A minibinder against a HIT domain, followed one round at a time

The target is a HIT domain from the bacterial family Alcaligenaceae, a small fold named for its histidine triad motif. Its sequence, which may be one domain of a longer protein, is MSEQHCVLCNEVGGRLLWQNDLVRIINANDTYYPAFTRVIYQSHIKEMSELSPTQRHELMDFVYLVEEVQREVLEPAKINLAQFGTMVPHMHWHIIPRFKDDPHYPDAIWSTAKYELSHHAISDYLNKQKNLLARYESVLVDRLKSVY
The binder is a 68-residue helical minibinder, and the starting design reads MSDDEERDLEAEEAREVFLEELRAFRRAVRRFQESAGEGGPSVSAVWQLENAARSLQVALHVLVNALQ

A model of the two together, with the target as the first chain:
């Protein structure tokens, strides 16, 4: 896909949390994963190996910073880091905090949701995530401003 | 509250959440259709549709479980 038709070159891609000349960091607006965060490279580059080693380190430092804040504030069982981009071939990283009581654990969030999902358990999971969301995003933005 | 009353309340709440997610999914479909053109639909519309579909599936599974 050419840069002219690249939607991530022309659209923010979600709810903007922070950006600079290199990346933008957004909330993915996922109902069941309220802290699902994306780091989107500003330039239209498809693959990590097209970047110089220095550029790779710069990009991944943002990804690791998001991961660290998620670990500190949300205390997930695991954080999933992924890059796909087959539909939108513009480099972006998914950073998804995972909990044993989330709707898909231990499977990826793009898989079929668990079949035994109690309303009470999912509601408790979501309330906990929503109660932490504002703090997560505030700490993330403050940390980004402090480092960059 | 009895066990039967508790199950009925959970099923009613699960149904309400499912219907809310169904409405959100229908809105996402409408946005997707409206964004379609020669260049194809916007990624914002596609990602909103994908998110809504995943959320609807979660809500459906919760409802099915509550109805046993």
């Amino acid at each position: 896909m050419s840069e002219q038709h690249c939607v991530l070159c022309n659209e923010v891609g979600g709810r903007l949390l922070w950006q600079n000349d290199l990346v933008r960091i957004i909330n993915a607006n996922d109902t069941y994963y309220p802290a699902f965060t994306r780091v989107i490279y500003q330039s239209h580059i498809k693959e990590m190996s097209e970047l110089s080693p220095t550029q790779r380190h710069e990009l991944m430092d943002f990804v690791y910073l998001v991961e660290e804040v998620q670990r500190e504030v949300l205390e997930p069982a695991k954080i999933n880091l992924a890059q796909f981009g087959t539909m939108v071939p513009h480099m972006h990283w998914h950073i998804i905090p995972r909990f044993k009581d989330d709707p898909h654990y231990p499977d990826a969030i793009w898989s079929t949701a668990k079949y035994e999902l109690s309303h009470h358990a999912i509601s408790d999971y979501l309330n906990k995530q929503k109660n932490l969301l504002a703090r997560y995003e505030s700490v993330l933005v403050d940390r980004l401003k402090s480092v960059y | 509250m009895s066990d039967d009353e508790e199950r009925d309340l959970e099923a009613e709440e699960a149904r309400e959440v499912f219907l809310e997610e169904l409405r959100a999914f229908r809105r996402a479909v409408r946005r997707f259709q409206e964004s379609a053109g020669e260049g194809g639909p916007s990624v914002s519309a596609v990602w909103q549709l994908e998110n809504a579909a995943r959320s609807l599936q979660v809500a459906l599974h919760v409802l099915v479980n509550a109805l046993q």

In the starting model, the binder's second helix did most of the touching. At one end, V43 lay against target residues V7, L8 and V88, and W47 sat among L8, G13, R38 and H92. In the middle, R54 formed a salt bridge with D30 of the target, and V58 rested on Y32 and P103. Further along, H61, V62 and N65 followed the target's loop from A113 to L117. The first helix contributed mainly E13, hydrogen-bonded to the target's H119. The structures are models, and every verdict on binding is likewise computed, from how a structure prediction model rated the interface; nothing was measured. Each round altered the working design, meaning the best version so far.

The first round made the mutation H61T. H61, on the second helix, hydrogen-bonded to the backbone of target residues A113 and K114 and packed against both, and against Y115. Judged against the working design, the H61T variant's predicted hold on the target was looser, so H61 stayed. T61 kept only the contact with Y115. Neighboring N65 picked up hydrogen bonds to the backbone of Y115 and L117, but V46 lost its contact with M87. Threonine is smaller than histidine and has no ring, which probably left this loop less well covered.

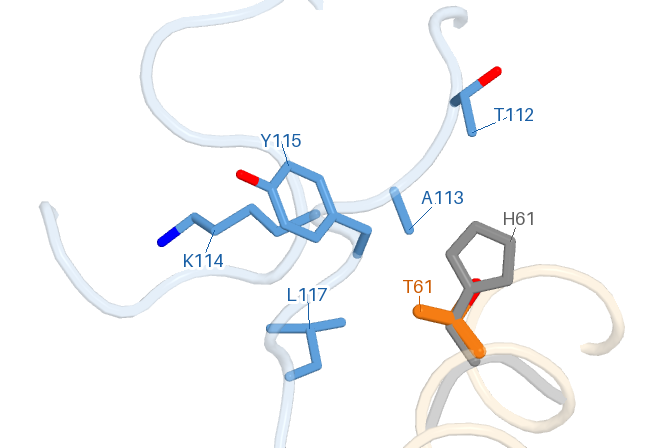
Close-up of H61T, with the old side chain in gray, the new one in orange and target residues, including A113, K114 and Y115, in blue. The close-ups each come from a single predicted structure, whose polar contacts are dashed; the text goes by what most predictions agree on, which may be fewer bonds.

The next round made R54S. R54 held its salt bridge with the target's D30 and also lay against I109 and W110. Variant R54S, scored against the target, came out with a large predicted loss in affinity, and R54 was kept. The model no longer placed the binder on the target with any confidence, so there were no new contacts to read. Serine is short and uncharged and cannot replace a salt bridge to an acidic residue, which is the likely reason.

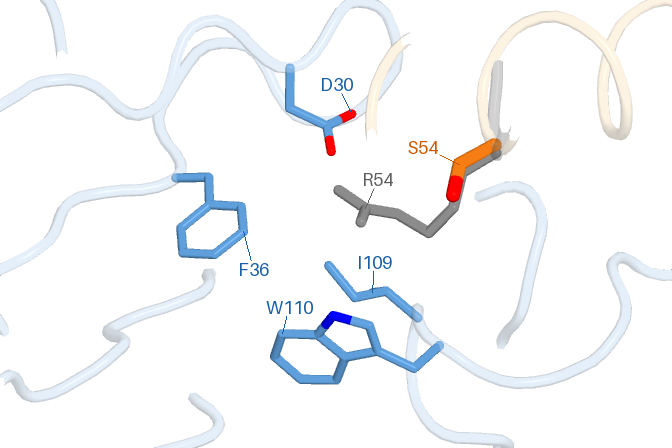
Close-up of R54S, laid onto the earlier design's pose, with target residues D30, I109 and W110 among those drawn.

N65H followed. N65, near the end of the second helix, packed on E116 and L117 of the target. In comparison to the working design, the binder carrying N65H showed a predicted gain in affinity for the target, and it became the new working design. H65 kept both contacts and added S118. Histidine's larger, aromatic side chain probably covers more of this stretch than asparagine could.

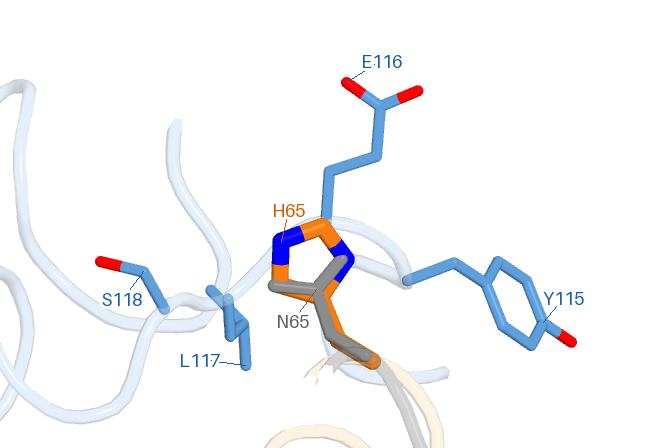
Close-up of N65H, with target residues Y115, E116, L117 and S118.

Three mutations came together in the next round: W47T+E50R+V58Y. W47 packed on the target's G13, R38 and H92, E50 only grazed W110, and V58 sat against Y32 and P103. With all three made, binding to the target was predicted to be much poorer, and none was kept. The model lost its confident placement of the binder. Swapping a large aromatic for a small polar residue at 47 may have contributed, as may the reversed charge at 50, but the round cannot say which change did the damage.

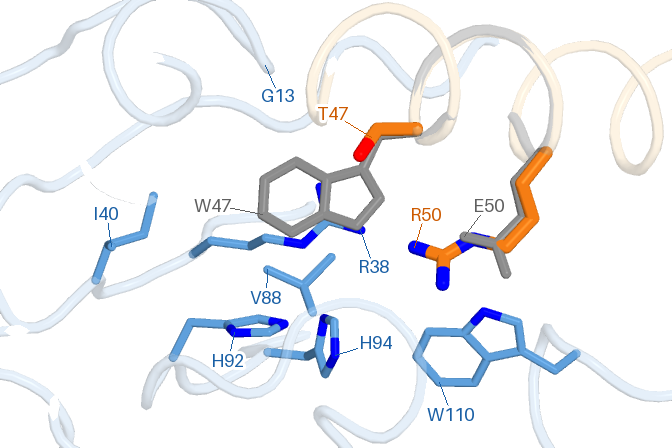
Close-up of W47T and E50R, laid onto the earlier design's pose, with target residues G13, R38, H92 and W110 among those drawn.

The following round combined S44N+V58I+Q68R. S44 and Q68 had no steady contact with the target in the working design, while V58 still packed on Y32 and P103. Edited this way, the binder was predicted to bind the target more strongly, and all three mutations were carried forward. N44 hydrogen-bonded to E11 through both its backbone and its side chain, and to the backbone of G13. I58 kept the old contacts and added H104, and R68 formed a salt bridge with E116. R54 shifted too, giving up W110 but gaining Y33, H104 and a hydrogen bond to the backbone of I109. A larger greasy side chain at 58 and a positive charge facing E116 both make sense here, though the gain belongs to the set.

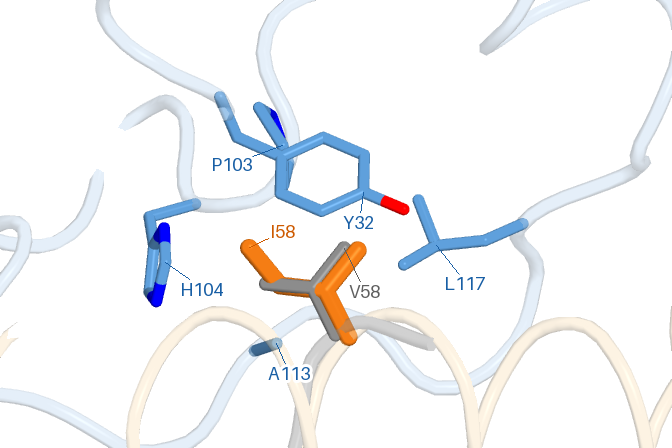
Close-up of V58I, with target residues Y32, P103 and H104 among those drawn.

Position 61 was changed again, this time by H61S. H61 still had its hydrogen bonds to the backbone of A113 and K114 and its packing on A113, K114 and Y115. Judged against the working design, the H61S variant's predicted hold on the target was far looser, and H61 remained. S61 did hydrogen-bond to the backbone of K114 and Y115, but its packing was gone. Q57 also lost its contact with T112, and H65 its hydrogen bond to E116. Hydrogen bonding alone therefore seems not to be enough here; the bulk of histidine probably matters as well.

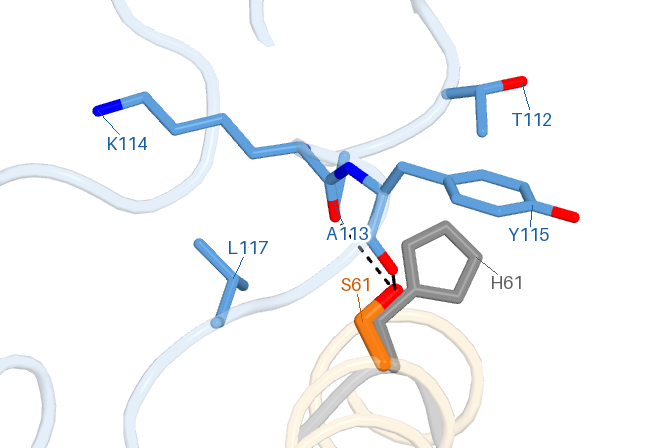
Close-up of H61S, with target residues A113, K114 and Y115 among those drawn.

Then came E10V+A14S+R54Y+R68P. On the first helix, E10 brushed H119 and H120 of the target, and A14 brushed H119. R54 had its salt bridge with D30 and its contacts with Y33, H104 and I109, and R68 its salt bridge with E116. Variant E10V+A14S+R54Y+R68P, scored against the target, showed a large predicted loss in affinity, and the working design was unchanged. No dependable placement was left to inspect. Two positive charges that faced acidic target residues were removed at once, which may be the cause, but the four changes cannot be separated.

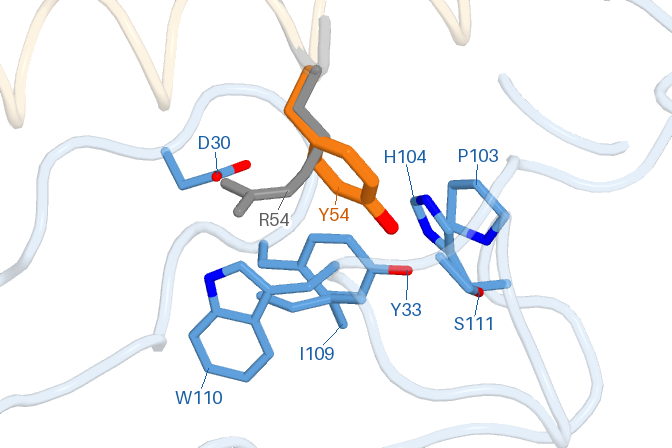
Close-up of R54Y, laid onto the earlier design's pose, with target residues D30, Y33, H104 and I109 among those drawn.

The next set was E13T+V17T+E50A+R68Y. E13 hydrogen-bonded to the target's H119 and packed on it, V17 lightly touched Y32 and H119, E50 hydrogen-bonded to W110, and R68 was paired with E116. In comparison to the working design, the binder carrying these four showed a large predicted loss of affinity for the target, and all were dropped. Again the model could not settle on a docked position. Three charged side chains with polar contacts had been replaced by uncharged ones, a plausible but shared explanation.

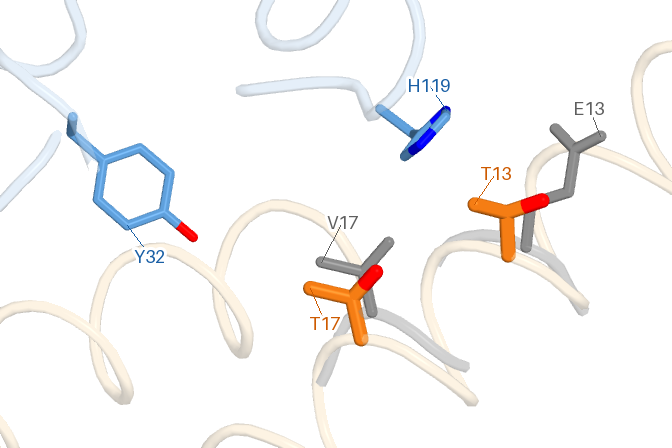
Close-up of E13T and V17T, with target residues Y32 and H119.

E50M+R54N+I58D+V62L altered four residues along the second helix. E50 hydrogen-bonded to W110, R54 held D30 and neighbors, I58 packed on Y32, P103 and H104, and V62 on L117 and H119. With these mutations made, binding to the target was predicted to be much poorer, and the working design stood. The binder's position was no longer predicted reliably. Aspartate puts a charge where a greasy side chain had been packed, and asparagine lacks the charge of R54; either could have hurt.

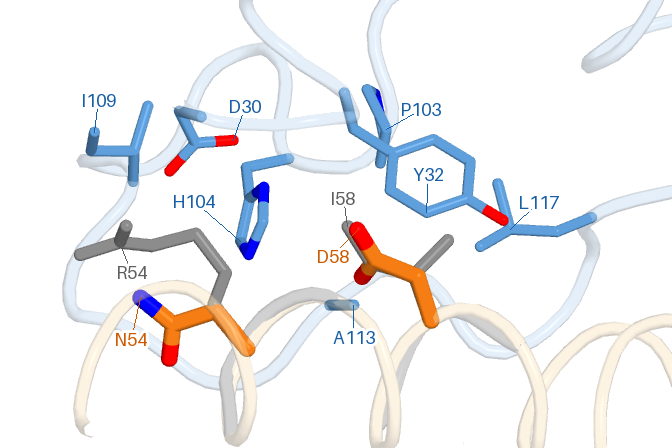
Close-up of R54N and I58D, laid onto the earlier design's pose, with target residues D30, Y32, P103 and H104 among those drawn.

V43A+W47F+L67Q came next. V43 packed on V7, L8, E11 and V88 of the target and made a backbone hydrogen bond to E11. W47 packed on L8, G13, R38 and H92, and L67 had no steady contact. Edited this way, the binder was predicted to bind the target far less strongly, and the changes were discarded. A43 kept only V7, F47 touched only V88, Q67 still touched nothing steadily, and E50 lost its hydrogen bond to W110. Smaller side chains at 43 and 47 probably left this end underfilled, though the two were not separated.

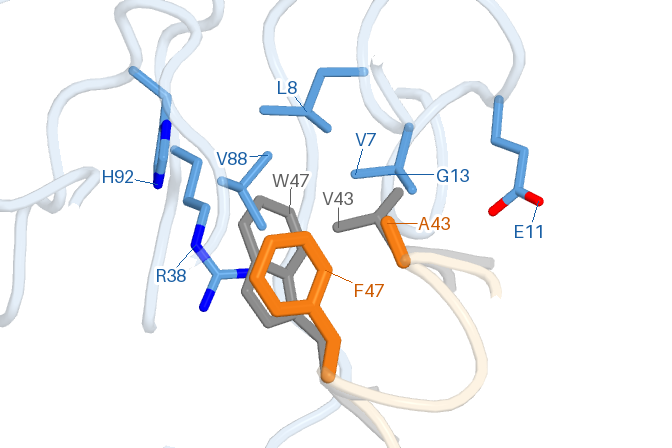
Close-up of W47F and V43A, with target residues V7, L8, G13, R38, V88 and H92 among those drawn.

V43A returned in E6K+E10D+V43A. E6 had no steady contact, E10 brushed H119 and H120, and V43 had the same contacts as before. Judged against the working design, this variant's predicted hold on the target was far looser, and nothing was carried forward. K6 stayed clear of the target, D10 packed on H119, and A43 again kept only V7. W47 gained V88 and E50 gained M87, but E50 lost W110, and N44 lost its backbone hydrogen bond to E11 and its bond to the backbone of G13. The smaller alanine is a likely contributor, without being proven the cause.

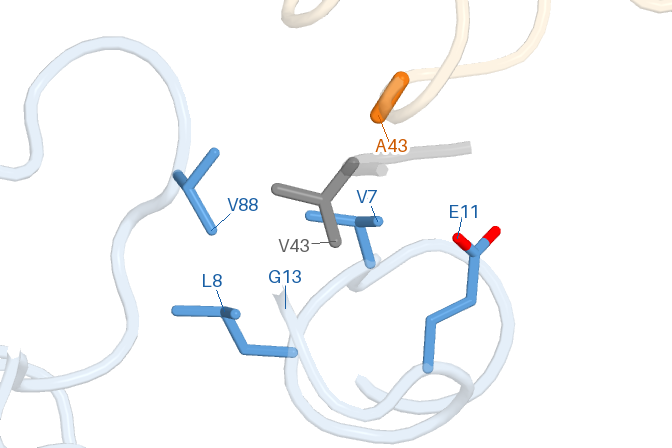
Close-up of V43A, with target residues V7, L8, E11, G13 and V88.

The next combination was S42G+W47F+H61S. S42, in the loop before the second helix, grazed V7 and E11, while W47 and H61 had their usual contacts. Variant S42G+W47F+H61S, scored against the target, gave a large predicted loss in affinity, and the working design was retained. G42 still grazed V7, F47 kept G13, R38 and H92 but not L8, and S61 only skimmed the 113 to 117 loop. E50 gained a salt bridge with R38 and Q57 a contact with A113, while H65 and R68 both lost their links to E116. Since H61S had been heavily penalized by itself, it is a likely contributor here too.

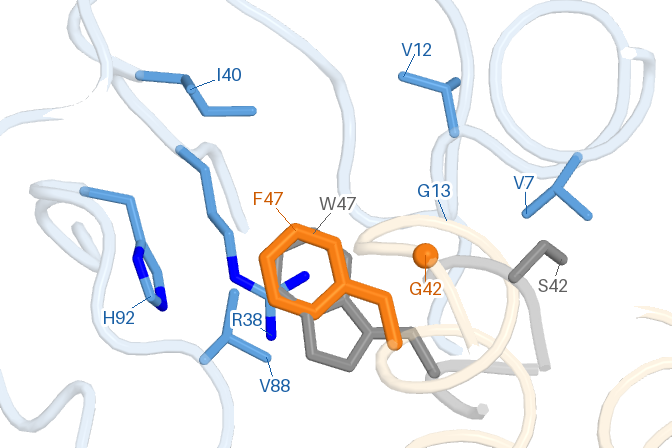
Close-up of W47F and S42G, with target residues V7, G13, R38, V88 and H92 among those drawn.

E13R+A59I+R68K was tried after that. E13 hydrogen-bonded to H119 and packed on it, A59 barely met Y32, and R68 was bridged to E116. In comparison to the working design, the binder carrying these three showed a large predicted loss of affinity for the target, and E13, A59 and R68 were kept. R13 still packed on H119 but without the hydrogen bond, I59 packed on Y32, K68 preserved the salt bridge, and V43 lost V88. The reversed charge at 13 may have hurt, but these modest contact changes do not fully explain so large a drop.

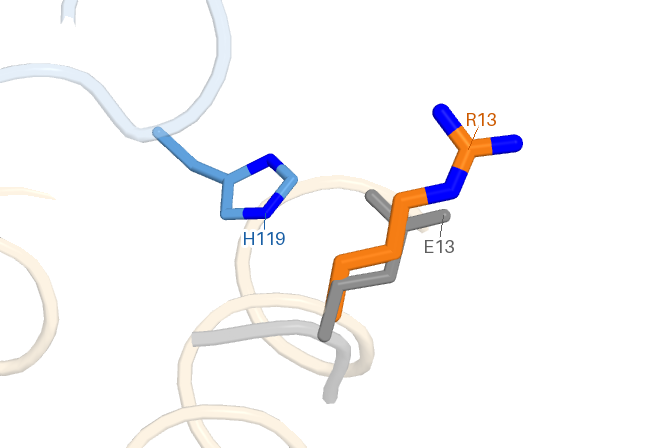
Close-up of E13R, with target residue H119.

Another trio was W47Q+R54N+I58F. W47 packed on L8, G13, R38 and H92, R54 bridged to D30, and I58 lay on Y32, P103 and H104. With all three made, binding to the target was predicted to be much poorer, and the working design did not change. The model gave no trustworthy placement. Losing the large aromatic at 47 and the charge at 54 together is a reasonable explanation, with the part played by F58 unknown.

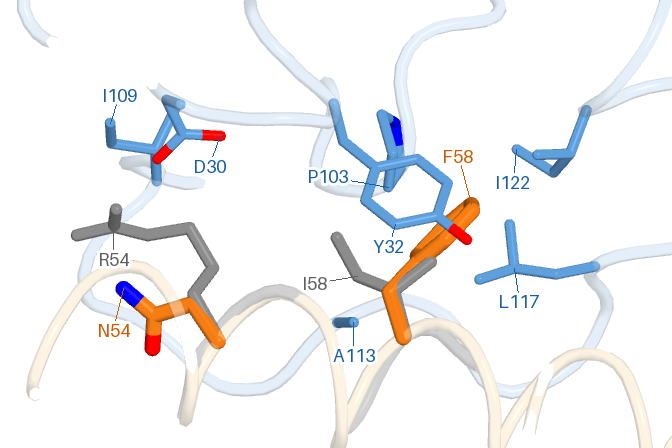
Close-up of I58F and R54N, laid onto the earlier design's pose, with target residues D30, Y32, P103 and I109 among those drawn.

W47F was then made alone, W47 having the same four contacts on the target. Edited by W47F, the binder was predicted to bind the target less strongly, and W47 was kept. F47 held on to G13, R38 and H92 but lost L8, and N44 lost its side-chain hydrogen bonds to E11 and to the backbone of G13. Phenylalanine is aromatic but smaller than tryptophan, so it probably fills this site less completely.

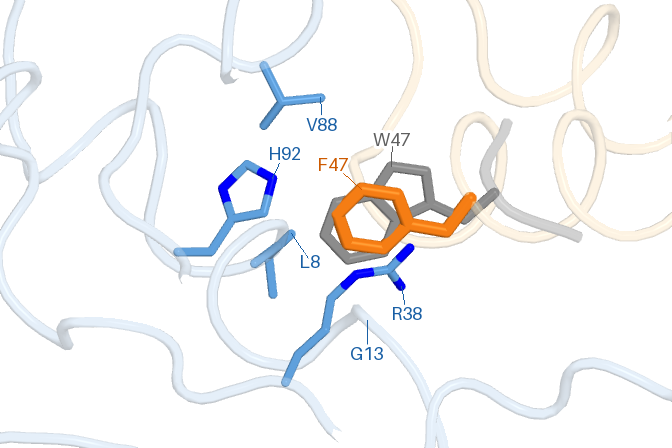
Close-up of W47F, with target residues L8, G13, R38, V88 and H92.

R31E+F32Y+S42G+A53T mostly changed residues away from the target. R31, F32 and A53 had no steady contact with it, and S42 only grazed V7 and E11. Judged against the working design, this variant's predicted hold on the target was firmer, and all four mutations were adopted. None of the new side chains gained a contact. Elsewhere, E50 formed a salt bridge with R38, while R68 lost its own with E116. The E50 bridge may have helped, but it had also appeared in the poorly rated S42G+W47F+H61S variant, so the contacts do not clearly explain the gain.

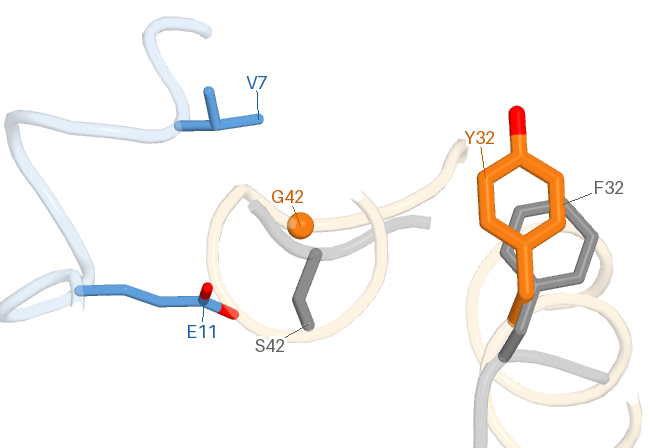
Close-up of S42G and F32Y, with target residues V7 and E11.

That version was the best of the run, with a predicted hold on the target far firmer than the starting design's. It carries R31E, F32Y, S42G, S44N, A53T, V58I, N65H and Q68R, and its sequence is MSDDEERDLEAEEAREVFLEELRAFRRAVREYQESAGEGGPGVNAVWQLENATRSLQIALHVLVHALR

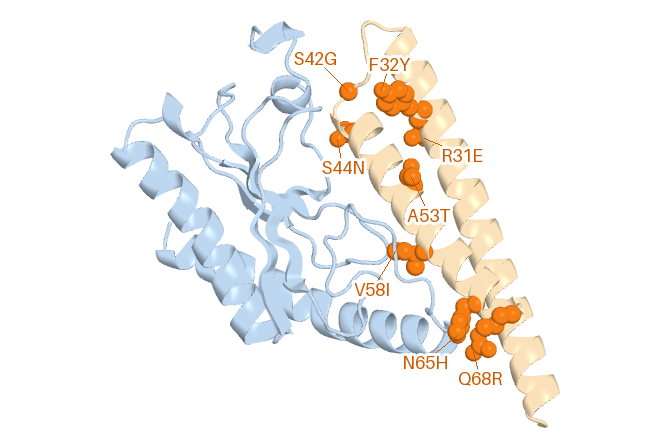
The whole final complex, with the target in pale blue, the binder in pale orange and the side chains that differ from the start shown as orange spheres.

The predictions favor a binder that lays one helix along this target and meets each patch with a particular kind of side chain. The clearest cases are those tested alone. Position 54 wants a long, positively charged residue facing D30: R54S was heavily penalized, and tyrosine and asparagine appeared only in sets that failed. Position 61 wants histidine, which both packs on the loop at 113 to 115 and hydrogen-bonds to its backbone; threonine fell short, and serine did so badly despite keeping hydrogen bonds. Position 47 wants the full size of tryptophan among L8, G13, R38 and H92, since even phenylalanine lost ground. At 65, histidine was preferred to asparagine.

Other lessons are less certain because the mutations came in groups. Position 58 seems to suit a greasy, branched side chain against Y32 and P103: isoleucine arrived in a set that improved, while tyrosine, aspartate and phenylalanine came in sets that failed. Valine at 43 looks better than alanine, asparagine at 44 offers useful hydrogen bonds near E11 and G13, and glutamates at 13 and 50 look worth keeping, near H119 and near R38 and W110. Arginine at 68 can pair with E116, but the best design did without that bridge, so it may be optional. The things to avoid are trimming the large side chains at 47 and 61, removing the charge at 54 and, more tentatively, placing a charge at 58. Mutations away from the interface may also help, as the set at 31, 32, 42 and 53 suggests, though which of them mattered remains open.